Target, the addiction module toxin RelE from Pseudomonadota: MSTKNKSSGLVPRSVSWVKQFKKDYKAAAKKAKADLAALQKVMQMIERRETLPPEFRDHPLTGRYPRRDGDTNCRECHVGNDWLLIYRFPDDGTVEFVRTGTHSDLFG

Starting binder, a 69-residue minibinder: QKKKKKGKSKADKEKEKEFKDLLKFLKEIYKELYEELKKEKSSSLKAFLYFIYEIYRDVLEEYEEFKKQ

A model of the two together, with the target as the first chain:
Amino acid sequence: MSTKNKSSGLVPRSVSWVKQFKKDYKAAAKKAKADLAALQKVMQMIERRETLPPEFRDHPLTGRYPRRDGDTNCRECHVGNDWLLIYRFPDDGTVEFVRTGTHSDLFG
Amino acid sequence: QKKKKKGKSKADKEKEKEFKDLLKFLKEIYKELYEELKKEKSSSLKAFLYFIYEIYRDVLEEYEEFKKQ
């Protein structure tokens, strides 16, 4: 329990996802280009408030992604093999998974 | 009533492998999450289980449809 930010709770976050994320996740597995085990592991680390290792290059995105009403606080991390996970924190106790896919899939 | 039976093309073999690999992977994730839930009750783990279960059901339905072709 070291340098957690402003979170007062040590419990895992509630998990939600946008409709497109389910489609993205399913597509990732079918392409065999994604390490789905790594993706699932990273999602659980975020849910558990664990610090992501530096190699995942977790960082905030400047601007909204995807375009949704009122949301500007998405983050991106790299799961390996040019595969990205985009997520956000709608509040202190919730993580919402937004998109996953290659850089080209998400930004191209 | 049996009607179509086919020798599998290379593309058909690859697609069937993709379905089977995905279904197997989803089962493994589900099993791991379920074991974690048994150790520590958590609404977030239940949400992950439900997410994986929904995907598993969707993929299974797609696979069954693929086999009918």
């Amino acid at each position: 329990m070291s340098t957690k930010n402003k979170s007062s709770g040590l419990v895992p976050r509630s998990v939600s996802w946008v409709k497109q994320f389910k489609k993205d996740y399913k597509a990732a597995a079918k392409k065999a280009k994604a390490d789905l085990a790594a993706l699932q592991k990273v999602m659980q680390m975020i849910e558990r408030r664990e610090t992501l290792p530096p190699e995942f290059r977790d960082h905030p995105l400047t601007g909204r992604y995807p375009r949704r009403d009122g949301d500007t606080n998405c983050r991106e991390c790299h799961v390996g093999n040019d595969w990205l996970l985009i997520y956000r924190f709608p509040d202190d106790g919730t993580v919402e998974f937004v998109r996953t896919g290659t850089h080209s899939d998400l930004f191209g | 009533q049996k009607k179509k039976k086919k020798g599998k093309s290379k593309a058909d073999k690859e697609k069937e492998k993709e379905f089977k690999d995905l279904l197997k992977f989803l089962k493994e994730i589900y099993k791991e999450l379920y074991e974690e839930l048994k150790k520590e009750k958590s609404s977030s783990l239940k949400a992950f289980l439900y997410f994986i279960y929904e995907i598993y059901r969707d993929v299974l339905e797609e696979y069954e449809e693929f086999k009918k072709q």

The site on RelE spans helical residues from Phe21 to Arg48, with strand residues including Val15, Trp17 and Phe97. It mixes hydrophobic side chains with charged ones such as Lys22, Lys26 and Lys30, and the binder meets it with two helices. Every structure and binding effect here is computed, so however plausible, none has been measured.

All mutations are in the binder. Each design is built on the working design, initially the starting binder, and replaces it only if predicted to bind better.

## Design 1

Do Leu33 to Arg and Glu54 to Arg affect binding?

Prediction: They seem to, weakening it greatly. Leu33 only grazes the target's Gln40 and Gln44, while Glu54 forms a salt bridge with its Lys22. The variant has no reliable pose. Arg54 may repel that lysine, though either mutation could be responsible.

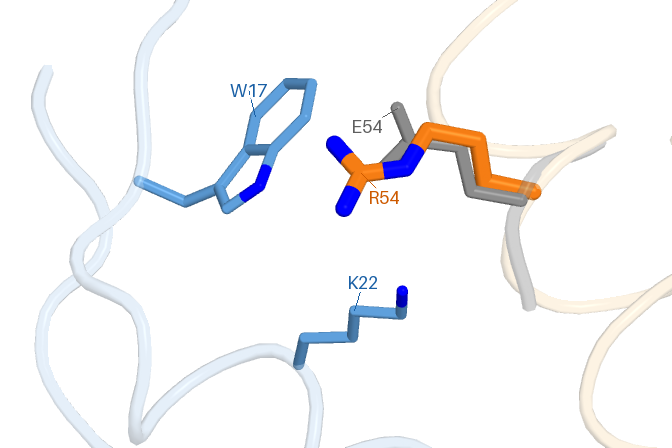
Glu54 to Arg, overlaid on the earlier pose near the target's Trp17 and Lys22, with the old side chain gray, the new one orange and target residues blue. These views use one predicted model apiece and draw its polar contacts as dashes; a bond that most other predictions lack is treated as absent in the text.

## Design 2

Where does Ala47 to Lys belong: stronger binder, weaker binder or no change?

Prediction: No change. Alanine brushes the target's Val15 and Trp17. Lysine also reaches its Ser14, but all these contacts remain light, which may explain the indifference.

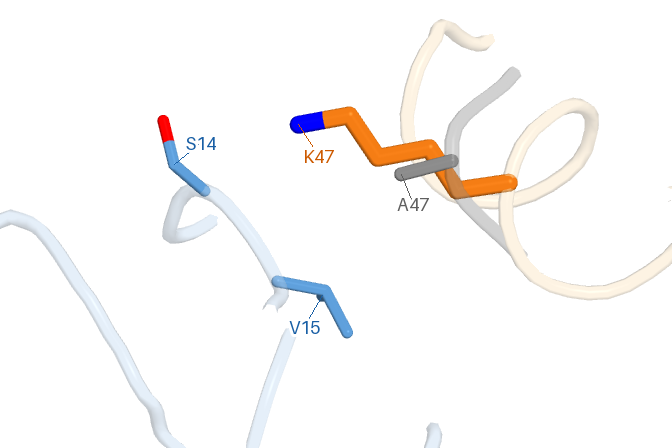
Ala47 to Lys beside the target's Ser14 and Val15.

## Design 3

With Phe51 to Ala and Glu62 to Val, does the binder retain less affinity?

Prediction: Yes, far less. Phe51 rests against the target's Trp17, Phe21, Lys22 and Tyr25, and Glu62 pairs with its Lys26 and Lys30. No dependable pose emerges. Alanine probably leaves a hydrophobic gap, and valine cannot form salt bridges; their effects are not separated.

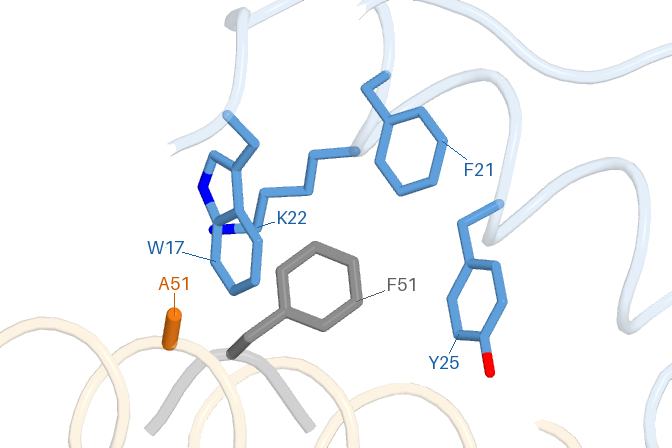
Phe51 to Ala among the target's Trp17, Phe21, Lys22 and Tyr25.

## Design 4

Would swapping in Glu18 to Trp, Ile29 to His and Phe51 to Trp be an upgrade?

Prediction: No, a large downgrade. Glu18 has no lasting target contact, Ile29 lies against the target's Gln40, and Phe51 occupies its aromatic patch. The variant's placement is uncertain. Trp51 may be too bulky, but the other mutations could also contribute.

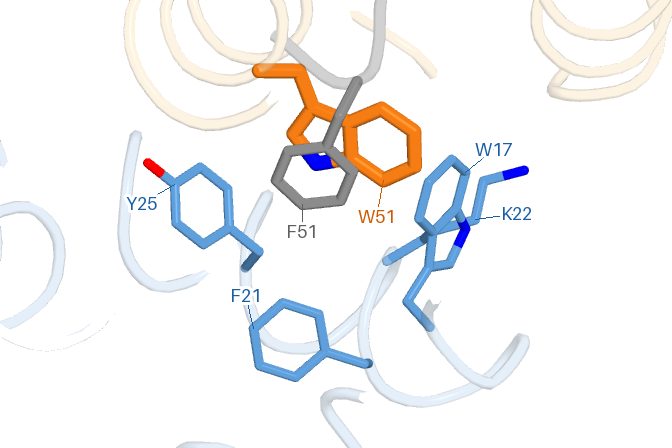
Phe51 to Trp among the target's Trp17, Phe21, Lys22 and Tyr25.

## Design 5

Would Glu18 to Trp with Glu54 to Ala outcompete the working design?

Prediction: No, plausibly it would lose. The variant cannot be placed with confidence. Ala54 cannot keep the salt bridge to the target's Lys22, a possible cause, although a large ring at the previously unengaged position 18 might also interfere.

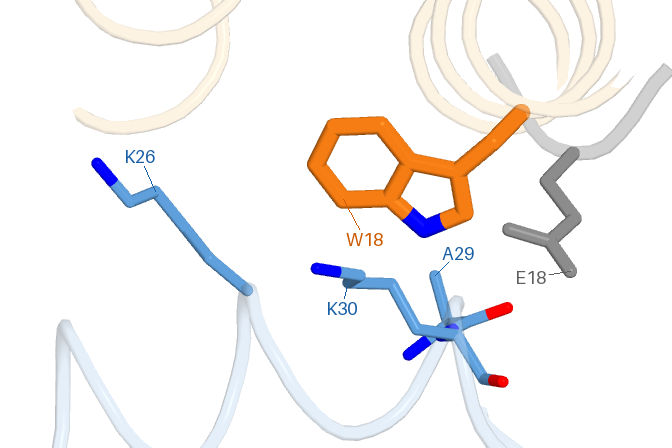
Glu18 to Trp near the target's Lys26, Ala29 and Lys30.

## Design 6

Do Phe51 to Lys and Glu54 to Leu alter binding?

Prediction: Apparently so, and it weakens sharply. There is no trustworthy pose. Lys51 brings a charge to the spot where phenylalanine meets the target's aromatic rings, and Leu54 removes an acidic partner of its Lys22. Either could be costly.

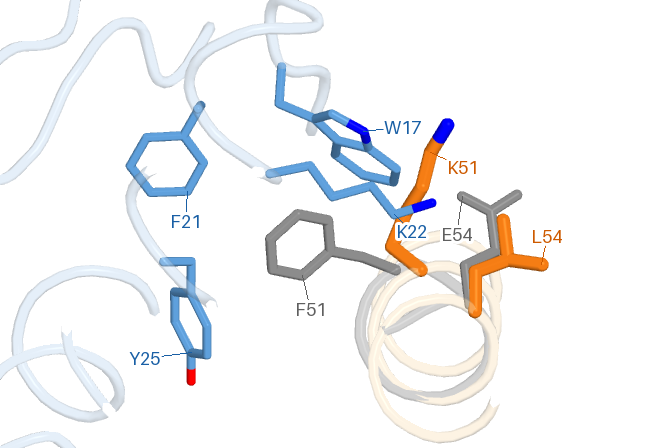
Phe51 to Lys and Glu54 to Leu, overlaid on the earlier pose by the target's Trp17, Phe21, Lys22 and Tyr25.

## Design 7

Do Glu36 to Ala and Leu45 to Glu give a stronger binder, a weaker one or no change?

Prediction: No change. Position 36 gives up a hydrogen bond to the target's Gln44 and a salt bridge to its Arg48. Position 45, previously unengaged, now pairs with that arginine, so one acid may be standing in for another.

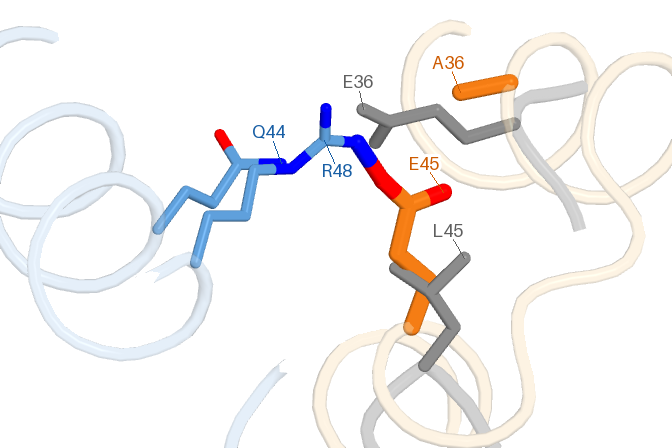
Leu45 to Glu and Glu36 to Ala near the target's Gln44 and Arg48.

## Design 8

Does the Val59 to Gln variant hold less affinity than the working design?

Prediction: Yes, much less. Val59, in the second helix, leans on the target's Lys26, while the glutamine variant finds no convincing pose. A compact nonpolar group may suit the lysine's hydrocarbon stem, or the binder's own packing, better than a longer polar one.

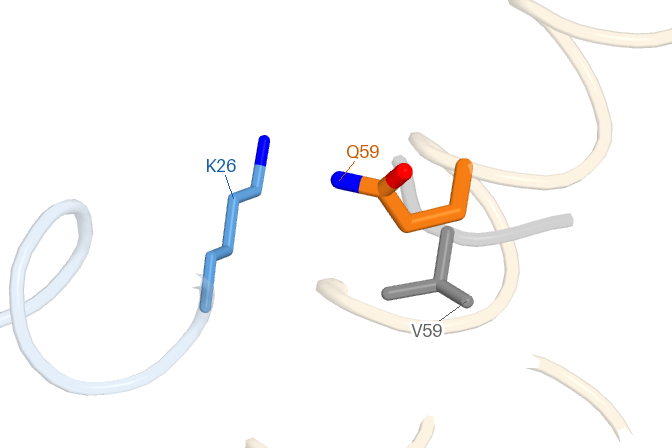
Val59 to Gln beside the target's Lys26.

## Design 9

Suppose the binder takes Glu36 to Lys, Glu54 to Gln and Asp58 to Tyr: is that an upgrade?

Prediction: No, a steep downgrade. Glu36 pairs with the target's Arg48, and Glu54 and Asp58 with its Lys22. The variant lacks a reliable pose, plausibly because it strips negative charge from a binder facing a basic surface. No single mutation can be blamed.

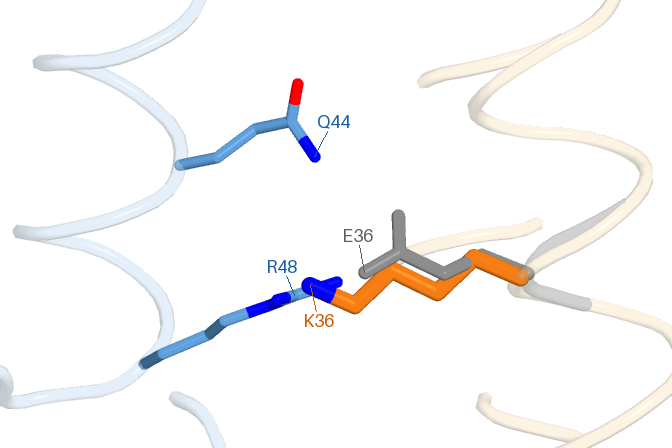
Glu36 to Lys, overlaid on the earlier pose near the target's Gln44 and Arg48.

## Design 10

Would the Phe25 to Leu variant beat the working design to the target?

Prediction: Yes, plausibly by a wide margin. In the first helix, Phe25 contacts the target's Leu36 and Ala37, whereas leucine keeps only Leu36. The contacts do not explain the gain; perhaps a smaller side chain lets the helix seat more easily. This becomes the working design.

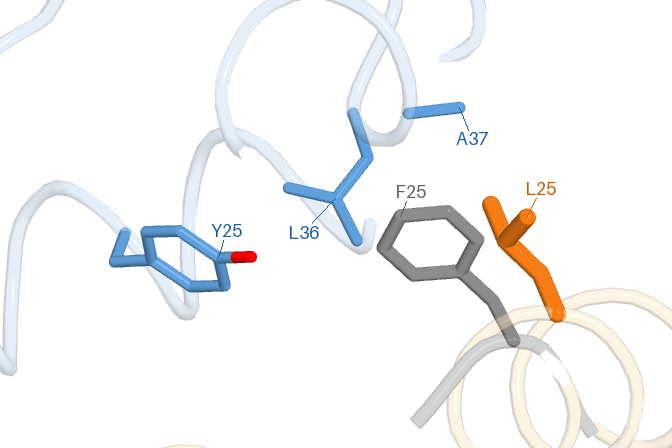
Phe25 to Leu near the target's Tyr25, Leu36 and Ala37.

## Design 11

Do Ile29 to Gln and Ser44 to Leu make a difference to binding?

Prediction: They seem to, and binding weakens. Ile29 sits against the target's Leu36 and Gln40, but glutamine only skims Leu36. Leu44 trades serine's hydrogen bond to the target's Glu47 for packing against its Val15, Met43, Gln44 and Glu47. The pose shifts, and the binder's Leu22 and Leu25 lose contacts, which may outweigh the new packing.

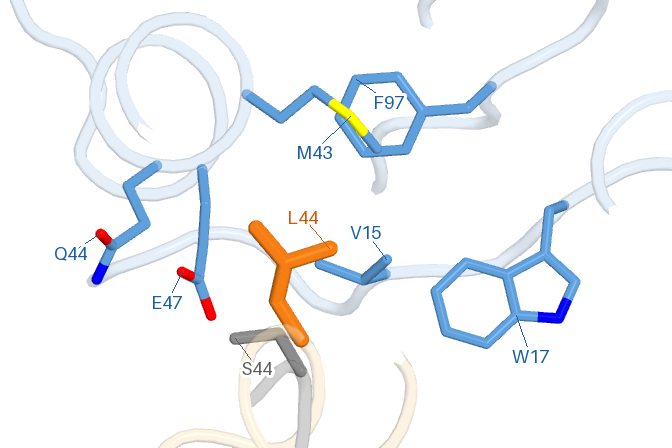
Ser44 to Leu, with the old binder overlaid on the new pose, near the target's Val15, Trp17, Met43, Gln44, Glu47 and Phe97.

## Design 12

Which bin fits Ser44 to Leu, Ala47 to Lys and Phe51 to Met: stronger, weaker or unchanged?

Prediction: Stronger binder. Leu44 spreads beyond serine's partner, the target's Glu47, onto its Val15, Met43 and Gln44, and hydrogen-bonds to Glu47 through the backbone. Lys47 adds the target's Val15 to alanine's contact with Trp17, while Met51 keeps phenylalanine's partners.

The pose shifts, and the binder's Glu40 takes over the target's Arg48 from Glu36. Broader hydrophobic coverage may explain the gain, but the credit is shared. All three mutations enter the working design.

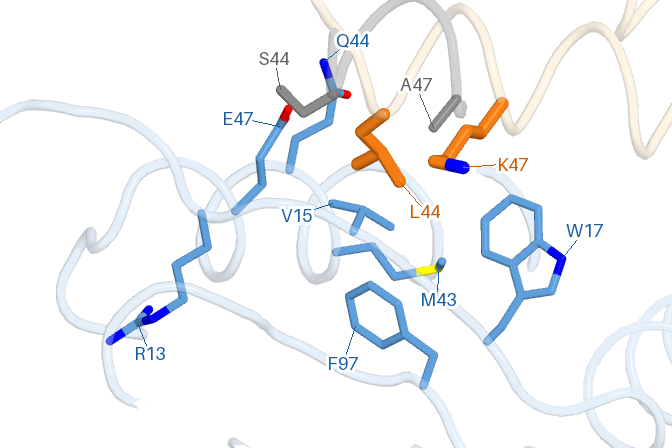
Ser44 to Leu and Ala47 to Lys near the target's Arg13, Val15, Trp17, Met43, Glu47 and Phe97.

## Design 13

Does Leu25 to Val leave the binder with less affinity?

Prediction: No, it retains about the same. Leu25 now only brushes the target's Ala29 and Leu36, and valine brushes Ala29 alone. There seems to be little packing to lose, and leucine stays.

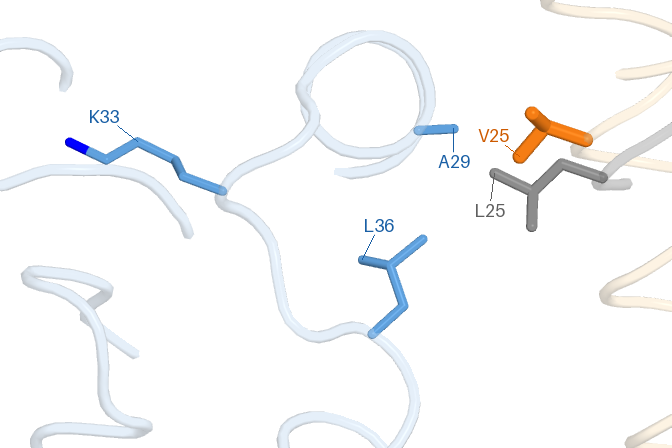
Leu25 to Val near the target's Ala29, Lys33 and Leu36.

## Design 14

Would introducing Lys15 to Glu and Asp58 to Glu be an upgrade?

Prediction: Yes, an upgrade. Asp58 by now scarcely reaches the target's Lys22 and Lys26, whereas the longer glutamate forms salt bridges with both. Position 15 makes no lasting contact before or after, though its charge reversal could also help near a basic surface. Both mutations join the working design.

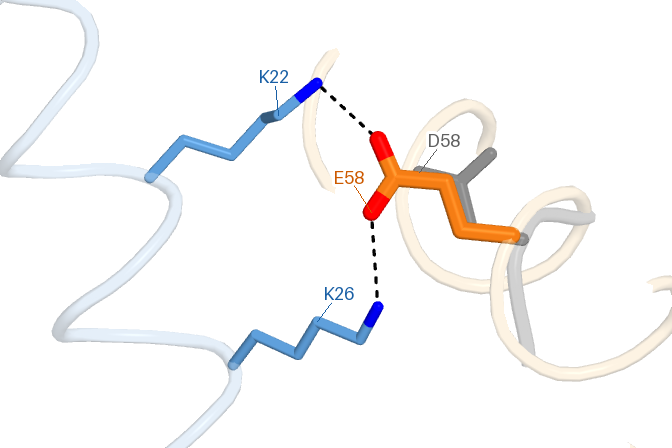
Asp58 to Glu beside the target's Lys22 and Lys26.

## Design 15

Would the Leu22 to Gly variant outcompete the working design?

Prediction: No, it would probably lose. Leu22 nestles against the target's Ala29 and Lys30, which glycine hardly touches. The binder's Leu26 and Ile29 pick up contacts, apparently without compensating. Glycine may also loosen the first helix.

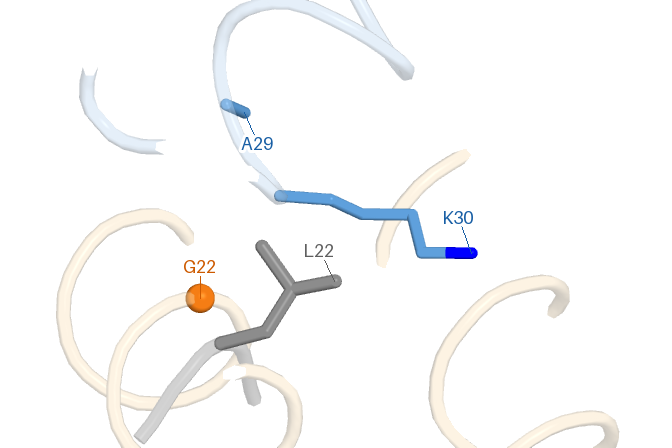
Leu22 to Gly beside the target's Ala29 and Lys30.

## Design 16

Is binding affected by Ile29 to Gln and Phe48 to Leu?

Prediction: It seems so, and it weakens. Leu48 keeps phenylalanine's contacts with the target's Trp17, Tyr25 and Gln40 but loses its Met43, suggesting an underfilled space. Gln29 presses on the target's Leu36, which isoleucine only grazes. Still, glutamine here also appears in design 11, so it remains a suspect.

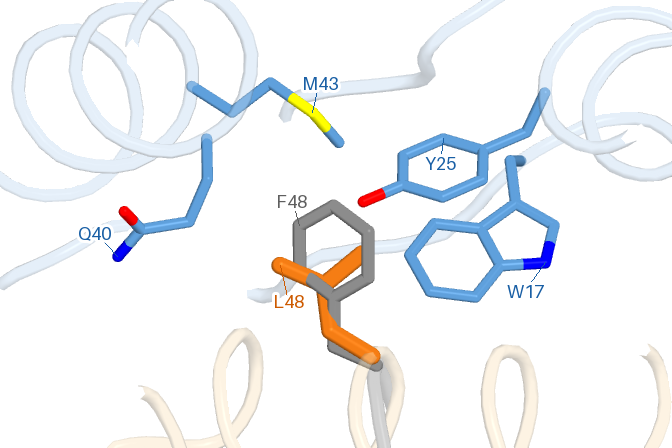
Phe48 to Leu among the target's Trp17, Tyr25, Gln40 and Met43.

## Design 17

How do Leu22 to Gly, Leu37 to Tyr and Glu61 to Gln sort: stronger, weaker or no change?

Prediction: Weaker binder. Gly22 again forfeits close packing against the target's Ala29 and Lys30. Positions 37 and 61 have no steady target contact in either form. Since glycine alone is predicted to weaken binding, it could account for this result.

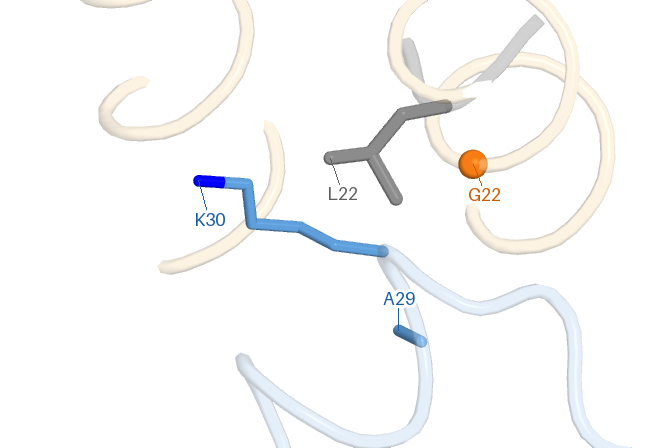
Leu22 to Gly next to the target's Ala29 and Lys30.

## Design 18

With Leu22 to Thr, Leu45 to Gln and Ile52 to Val, is less affinity retained?

Prediction: Yes, it retains less. Thr22 still meets the target's Ala29 and Lys30, and Val52 still meets its Tyr25. Position 45 moves its light contact from the target's Gln40 and Gln44 to Gln44 and Arg48. These contacts do not explain the loss, though smaller side chains at 22 and 52 may bury less hydrophobic surface.

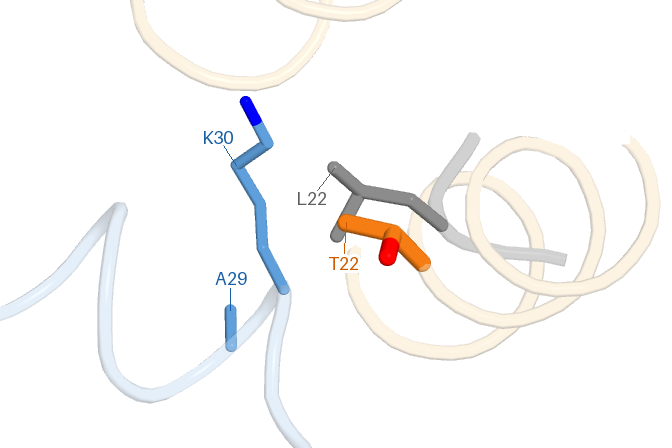
Leu22 to Thr beside the target's Ala29 and Lys30.

## The resulting binder

Design 14 is the best overall, with a confidently modelled interface and far stronger predicted binding than the start. It carries Lys15 to Glu, Phe25 to Leu, Ser44 to Leu, Ala47 to Lys, Phe51 to Met and Asp58 to Glu.

Final sequence: QKKKKKGKSKADKEEEKEFKDLLKLLKEIYKELYEELKKEKSSLLKKFLYMIYEIYREVLEEYEEFKKQ

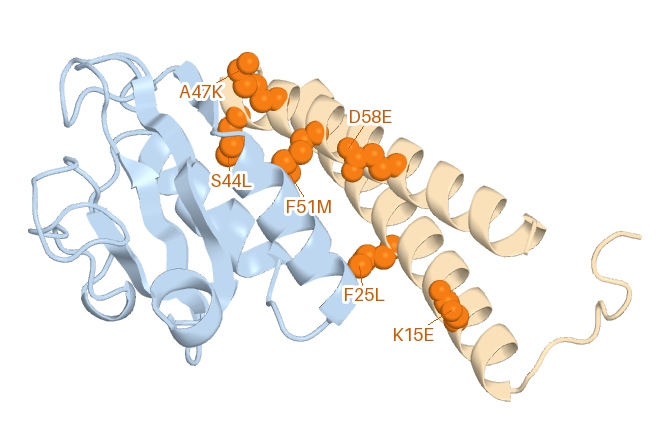
The final complex, with the target pale blue, the binder pale orange and side chains that differ from the start as orange spheres.

## What this target wants

The predictions favor a hydrophobic face on the binder's second helix. Leu44, Phe48, Met51, Ile52 and Ile55, helped by the stem of Lys47, cover the target's Val15, Trp17, Phe21, Tyr25 and Met43. On the first helix, they favor leucine at 22 against the target's Ala29 and Lys30, and leucine or valine over phenylalanine at 25.

Around this core, they favor acids: the binder's Glu54, Glu58 and Glu62 for the target's Lys22 and Lys26, and another within reach of its Arg48, which binder position 36, 40 or 45 can supply.

The clearest mutations to avoid are glycine at 22 and glutamine at 59, each unfavorable alone. The predictions also lean against removing the acid at 54, putting glutamine or histidine at 29, and using alanine, lysine or tryptophan at 51, although these appear only alongside other mutations.